The target was an ASCH domain-containing protein from Bacillota: MKKTEHNSVGIMWKNYLETIGESISNTKKEYVSWHFEITEGAANKLAKLVLEGKKKATASSLWVYEYEGEPIPNEGDYSIITDWDGVAVCIIQTKRVEIIPFNLITGEHARKEGEGDLSLEYWRKVHEEFFTEECNTIDKEFTEGMPVIFEEFEVVYI

The starting binder was a nanobody: QVQLVESGGGLVQAGGSLRLSCAASGFTVSRSAMAWFRRAPGKEREFVAYIYPTGNRTEYTDSVKGRFTISRDHAKNTVSLQMNSLRPEDTAVYYCAKGFLAFGGRYSYWGQGTRVTVSA

Folding the sequences together gives this model.
Amino acid sequence: MKKTEHNSVGIMWKNYLETIGESISNTKKEYVSWHFEITEGAANKLAKLVLEGKKKATASSLWVYEYEGEPIPNEGDYSIITDWDGVAVCIIQTKRVEIIPFNLITGEHARKEGEGDLSLEYWRKVHEEFFTEECNTIDKEFTEGMPVIFEEFEVVYI
Amino acid sequence: QVQLVESGGGLVQAGGSLRLSCAASGFTVSRSAMAWFRRAPGKEREFVAYIYPTGNRTEYTDSVKGRFTISRDHAKNTVSLQMNSLRPEDTAVYYCAKGFLAFGGRYSYWGQGTRVTVSA
Repeated sequence: MKKTEHNSVGIMWKNYLETIGESISNTKKEYVSWHFEITEGAANKLAKLVLEGKKKATASSLWVYEYEGEPIPNEGDYSIITDWDGVAVCIIQTKRVEIIPFNLITGEHARKEGEGDLSLEYWRKVHEEFFTEECNTIDKEFTEGMPVIFEEFEVVYI
Repeated sequence: QVQLVESGGGLVQAGGSLRLSCAASGFTVSRSAMAWFRRAPGKEREFVAYIYPTGNRTEYTDSVKGRFTISRDHAKNTVSLQMNSLRPEDTAVYYCAKGFLAFGGRYSYWGQGTRVTVSA
């Protein structure tokens, strides 16, 4: 049974729905809440990049979704991005989802993710390190052909 | 399949210590992000402690730093929360949670909770 999220998340969702003429009682829209990364510094830094319009995408492993038994992101999905403490920061809506082999990620993808110096070289270094550790956790081995879920999103409420 | 069962809650005087345990089944705690949360009477659930999927790196909410320690035991497949120098403000139901590997703050599985009461 999932536990109650930080109160600010529900408040932000209600306020967003009001801006589009909906209410908690009549909406068919759903959301999930989460923060980026697994450290306080990274979580808060990446949330700030989203607010600043610099981070417009996120990359994850299809293998992790399969390992966890979680559905992959779909176009139109809403997420409420939180800081490390679970305090609501903004609402994003997924606009495009691509499943791309790691070695076929482009400089355009790296720029949209908005991290570091925005280069493909930086993107590959950081994500190879991250995915290598993640793969070890799920009894997989990093490969250049591993399937990356590249999710593009827009901020729809602050 | 995935199940988390907390134990070790109880009544303790302020300044005392208590050790909570979370028994996991259906997955291996040594390869999972694990966390403790708590809910005080009349308040929202709040984060307490987190241990990374691999290694022993940990994170804590400020109010418990230096007093609480999260750890795991591979042989028993458990996660523990050692709580020292307890204060009445630590009174809550404590929950163990399994995190999603790719993103933080997303916890797919939760225990039922164990009650901790700290008397003045």

Residues are numbered sequentially along each chain, not by an antibody scheme. The site on the target included a strand and loop bearing Trp34, His35, Glu37 and Ile38, a helix bearing Val64, Tyr65, Tyr67 and Glu68, and another bearing Glu133, Asn136 and Thr137. All structures and effects on binding described here came from computational prediction, not from experiment.

The first candidate combined Gly55Arg in the binder's CDR2 loop with Gly104Pro in CDR3. Neither glycine had assignable contacts, since the starting nanobody could not be placed reliably. Predicted binding improved greatly, and this became the template, the design on which further mutations were made. Pro104 rested against target Ile38 and Phe130, while Arg55 grazed target Glu133 and Asn136. Proline may have stiffened the loop while supplying a nonpolar surface, though the two mutations were not separated.

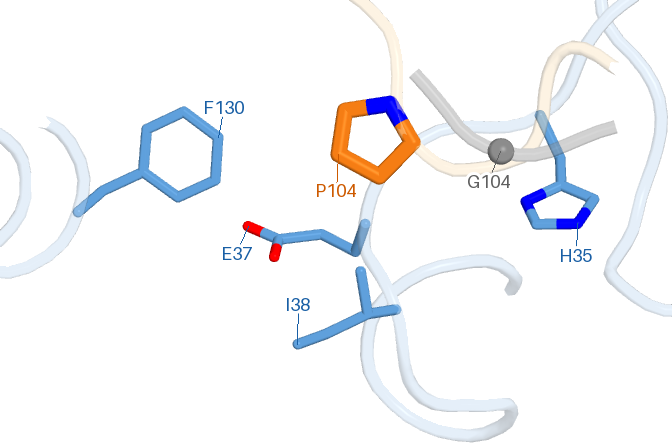
Gly104Pro near target Ile38 and Phe130, with the old residue gray, the new one orange and target residues blue. Throughout, dashed lines are the polar contacts of just the one model drawn; the text follows the consensus of the predictions, so the two can differ.

Next, Pro104Asn replaced the ring lying against target Ile38 and Phe130. The candidate ranked far lower and had no dependable pose. Arg55 was therefore insufficient alone, and proline's rigidity or nonpolar surface probably mattered.

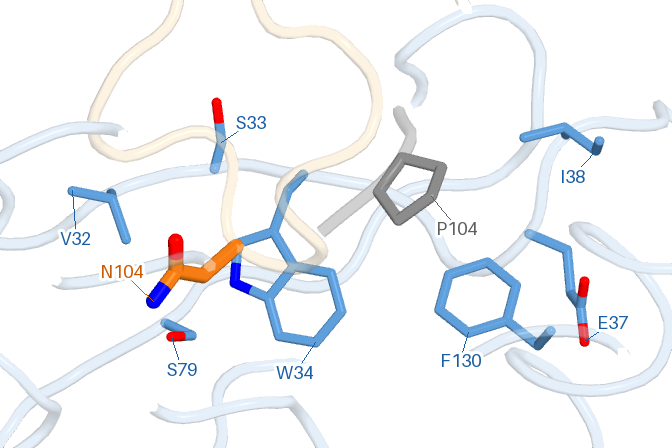
Pro104Asn with target Trp34, Glu37, Ile38 and Phe130.

Pro53Leu and Glu59Tyr in CDR2 came with Tyr107Asn in CDR3. Pro53 had leaned on target Thr137, while Glu59 and Tyr107 had brushed target Ile38 and His35, respectively. Predicted binding was sharply reduced. No reliable complex emerged, leaving the responsible mutation unclear.

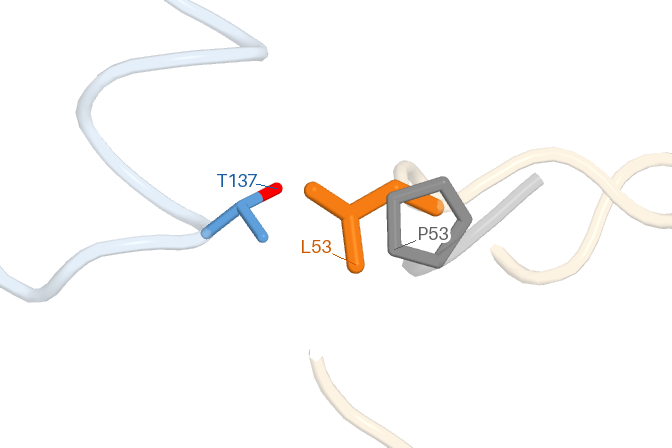
Pro53Leu beside target Thr137.

Ala102Met lengthened a CDR3 side chain that sat against target Val64 and Tyr65. This ranked far below the template. The nanobody adopted a different pose, with Met102 contacting target Val64, Glu134 and Thr137, which suggested that the original arrangement lacked room for a long side chain.

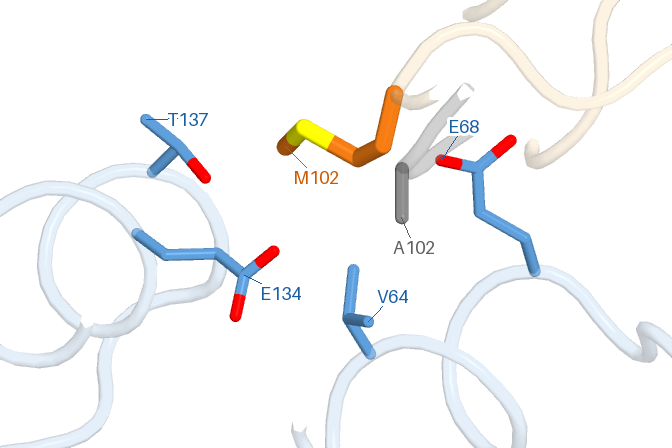
Ala102Met among target Val64, Glu134 and Thr137.

Arg31Leu in CDR1 was paired with Leu101Tyr in CDR3. Both old residues had touched target Tyr67; Arg31 also formed a salt bridge with target Asp139, and Leu101 met target Thr137. A large reduction in predicted binding followed, and the binder's placement became uncertain. Either the lost charge or the bulkier ring could have been responsible.

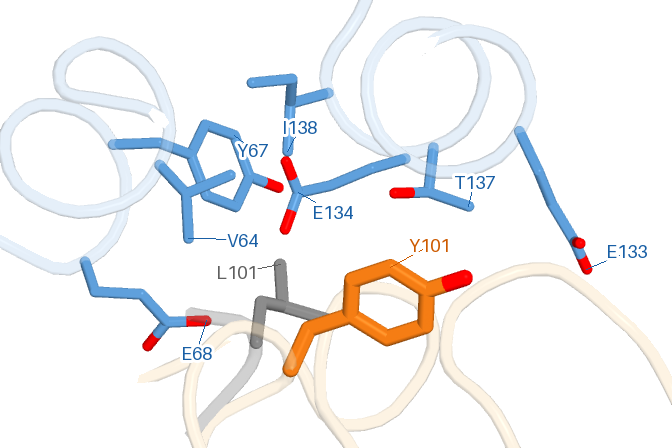
Leu101Tyr with target Tyr67, Glu68 and Thr137.

Glu59Asp shortened the residue skimming target Ile38, while Ala102Val enlarged the one against target Val64 and Tyr65. Predicted binding was essentially unchanged, so the template stayed. In a shifted pose, Asp59 had no consistent partner, while Val102 kept alanine's contacts, reached target Glu70 and made a backbone hydrogen bond to target Glu68. Gains and losses may have cancelled, since binder Phe100 gave up its packing against target Tyr65 and Glu68.

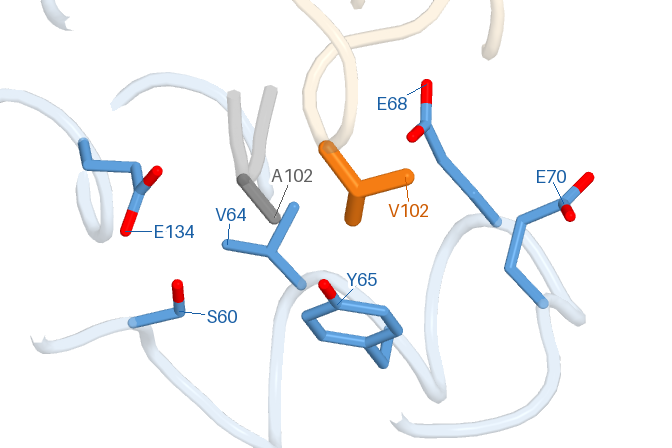
Ala102Val among target Val64, Tyr65, Glu68 and Glu70.

Gly105Leu added a side chain where CDR3 passed lightly over target Trp34, His35 and Glu37. The candidate ranked much lower, with no trustworthy placement. The loop may have needed glycine's small size or its access to unusual backbone angles.

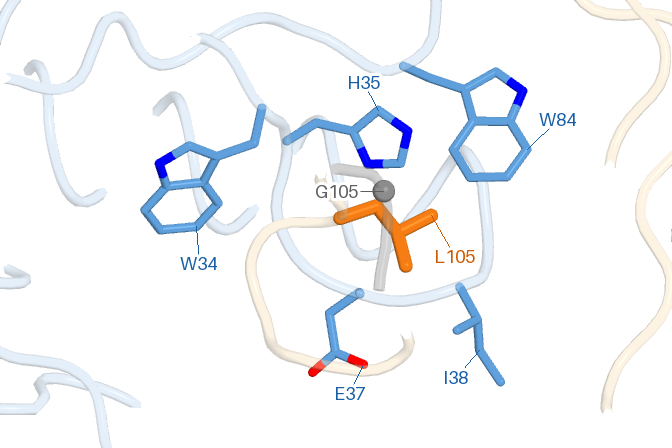
Gly105Leu near target Trp34, His35 and Glu37.

Glu59Ser was tried with the CDR3 mutation Arg106Leu. Glu59 had only grazed target Ile38, whereas Arg106 lay against target Trp34. Together they reduced predicted binding. Ser59 met target Trp84, but Leu106 made just a glancing contact with target Ser33, and binder Phe100 and Pro104 each lost packing. Arginine's long, flat-ended cation plausibly suited tryptophan better than leucine did, although the serine could also have contributed.

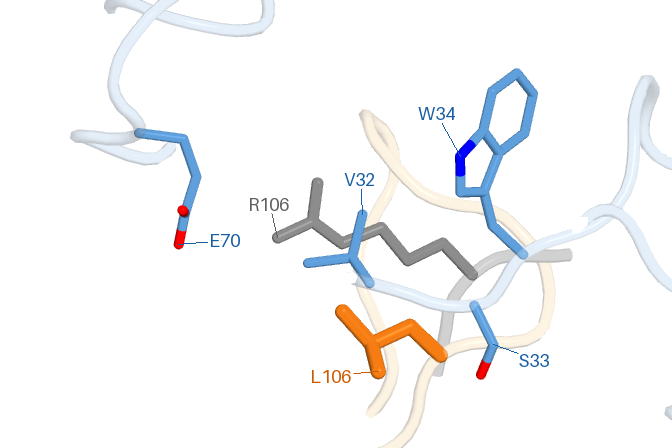
Arg106Leu with target Val32, Ser33 and Trp34.

Another candidate carried Arg31Lys, Ala102Pro and Phe103Asn. Arg31 had engaged target Tyr67 and Asp139, Ala102 target Val64 and Tyr65, and its neighbor Phe103 target Trp34 and Thr58. Predicted binding improved, and all three entered the template. Lys31 lacked the salt bridge but had a backbone hydrogen bond with target Tyr67. Pro102 added target Glu68 to alanine's partners, and Asn103 stayed against target Trp34. Nearby, binder Pro104 exchanged target Phe130 for Glu37, and binder Arg106 exchanged target Trp34 for Val32. A second proline may have further organized CDR3, but no single mutation could be credited.

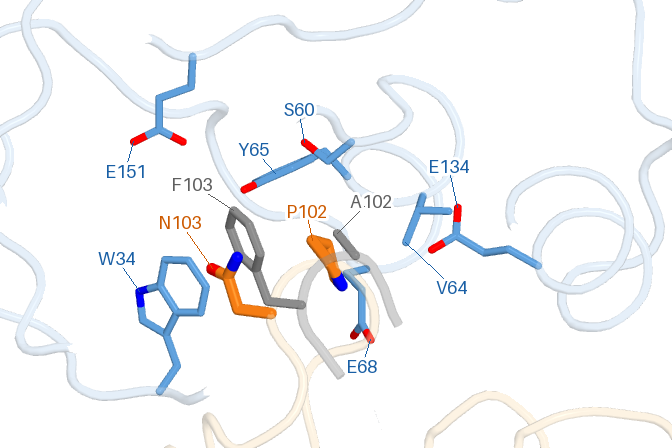
Ala102Pro and Phe103Asn with target Trp34, Val64, Tyr65 and Glu68.

On this template, Pro102Ser, Gly105Glu and Tyr107Phe were made together. Pro102 had nestled against target Val64, Tyr65 and Glu68, Gly105 had skimmed target Ser33, Trp34 and His35, and Tyr107 had no lasting contact. The result ranked far lower and could not be positioned with confidence. Losing the proline ring or putting an acid near target Glu37 were both possible causes.

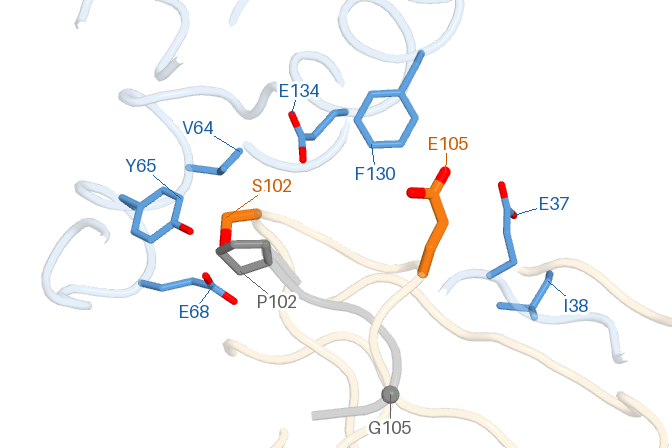
Pro102Ser and Gly105Glu with target Glu37, Ile38, Val64 and Tyr65.

Gly99Leu, Pro104Leu and Tyr107His also all lay in CDR3. Gly99 had brushed target Glu68, and Tyr107 had no regular partner. Pro104 had contacted target Glu37 and Ile38 and shared a backbone-to-backbone hydrogen bond with target His35. Predicted binding fell steeply. The pose shifted, with Leu99 still only brushing target Glu68, Leu104 scarcely reaching target Glu37, and His107 meeting target Glu70. Loss of the proline's contacts was a likely contributor, consistent with Pro104Asn.

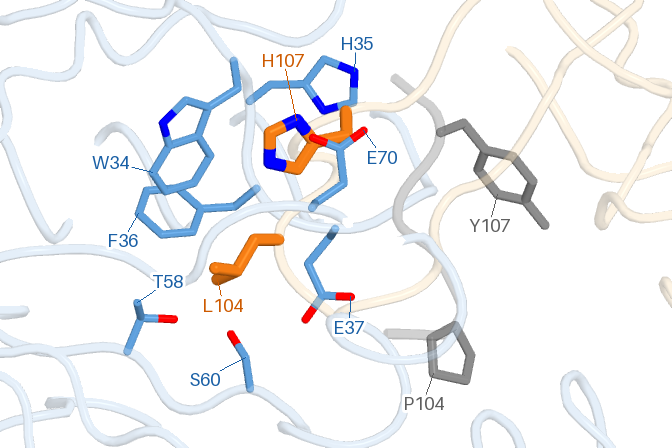
Pro104Leu and Tyr107His with target His35, Glu37 and Glu70.

Pro53His changed only the CDR2 proline resting on target Thr137. It ranked far below the template. Histidine still touched that threonine, while binder Trp110 in the framework lost a hydrogen bond to target Thr4. Local contacts did not explain so large a drop; proline may have been holding the loop's shape.

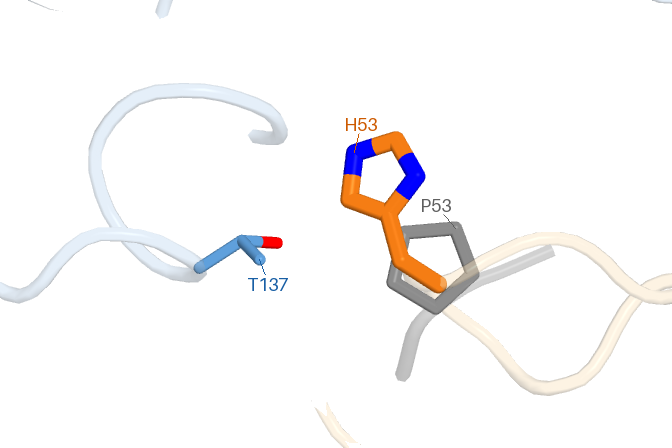
Pro53His beside target Thr137.

Gly105Tyr placed an aromatic ring where glycine had lightly touched target Ser33, Trp34 and His35. Predicted binding was greatly reduced, and no convincing complex formed. As with leucine, crowding or backbone strain seemed likely.

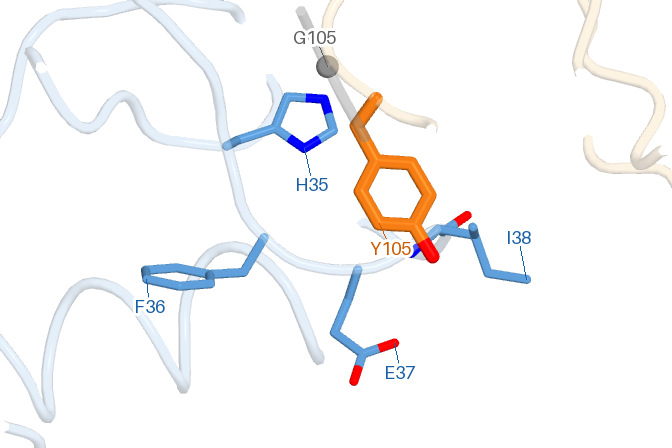
Gly105Tyr near target His35, Phe36, Glu37 and Ile38.

Asn103Phe restored the original residue facing target Trp34, while Gly105Thr altered the glycine beside target Ser33, Trp34 and His35. This pair ranked much lower and gave no reliable pose. Because an earlier template had accommodated Phe103, threonine was the stronger suspect, though it was not tested alone.

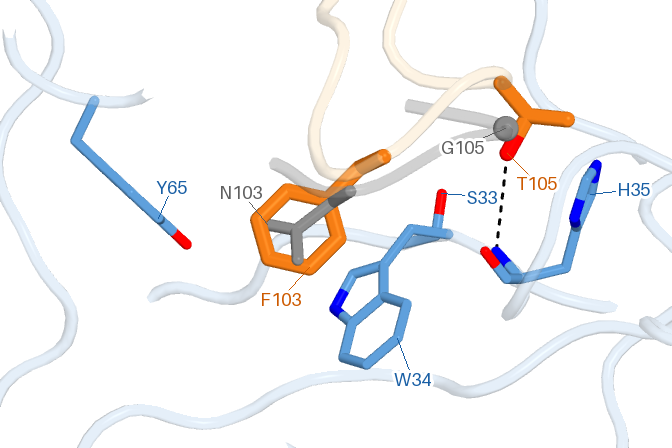
Gly105Thr and Asn103Phe with target Ser33, Trp34, His35 and Tyr65.

Ser108Asp introduced a negative charge at a CDR3 position with no persistent target contact. The candidate ranked higher and became the template. Asp108 had no steady partner either, but binder Thr54 gained packing against target Thr137, and binder Arg106 regained target Trp34. The benefit may have been indirect, through loop shape or electrostatics; the contacts did not settle it.

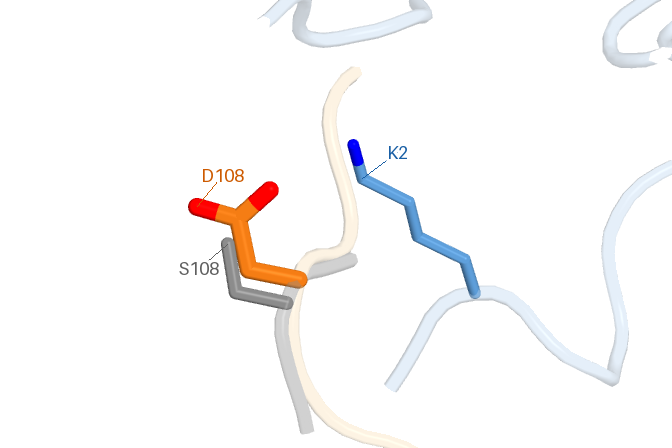
Ser108Asp with target Lys2.

Thr54Val swapped a hydroxyl for a methyl group in CDR2, where threonine had both touched target Thr137 and hydrogen-bonded to its backbone. Predicted binding was reduced. Valine kept the packing but lost the hydrogen bond, and the pose shifted. Binder Arg57 lost its salt bridge to target Glu133, although binder Lys31 gained one with target Asp139. Since threonine and valine are similar in shape, the hydroxyl probably helped align CDR2.

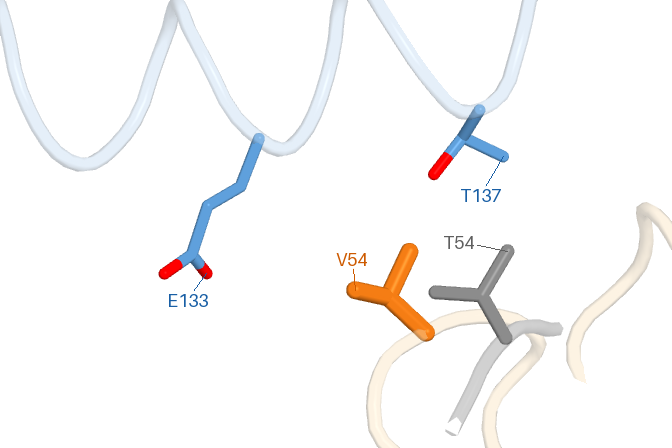
Thr54Val with target Glu133 and Thr137.

The best design overall carried Arg31Lys, Gly55Arg, Ala102Pro, Phe103Asn, Gly104Pro and Ser108Asp. It ranked far above the start and had a confidently predicted interface.

Its sequence was: QVQLVESGGGLVQAGGSLRLSCAASGFTVSKSAMAWFRRAPGKEREFVAYIYPTRNRTEYTDSVKGRFTISRDHAKNTVSLQMNSLRPEDTAVYYCAKGFLPNPGRYDYWGQGTRVTVSA

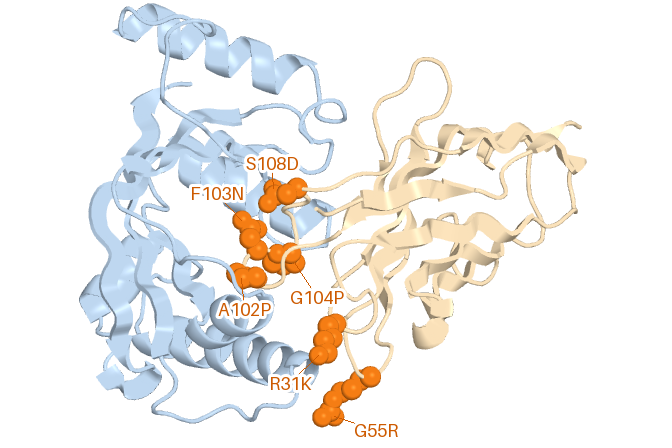
The final complex, with the target pale blue, the binder pale orange and side chains differing from the start as orange spheres.

For this target, the predictions favored a CDR3 that covered two neighboring surfaces. Nonpolar binder residues Phe100, Leu101 and Pro102 lay along the target helix from Val64 to Glu68, while binder Asn103, Pro104 and Arg106 covered the stretch around target Trp34 and Glu37. The preferred pattern was a compact nonpolar residue at 102, proline at 104, glycine at 105, probably arginine at 106, and aspartate at 108 in a supporting role.

In CDR2, the predictions favored Pro53 and a hydrogen-bonding Thr54 against target Thr137, accompanied by binder Arg55 and Arg57 reaching target Asn136 and Glu133. Binder Lys98 paired with target Glu68, and framework residues met target Thr4, His6 and Trp84, though these binder positions were never varied. The changes to avoid, by these predictions, were replacing the proline at 53 or 104, adding a side chain at 105, placing a long one at 102, and removing the hydroxyl at 54.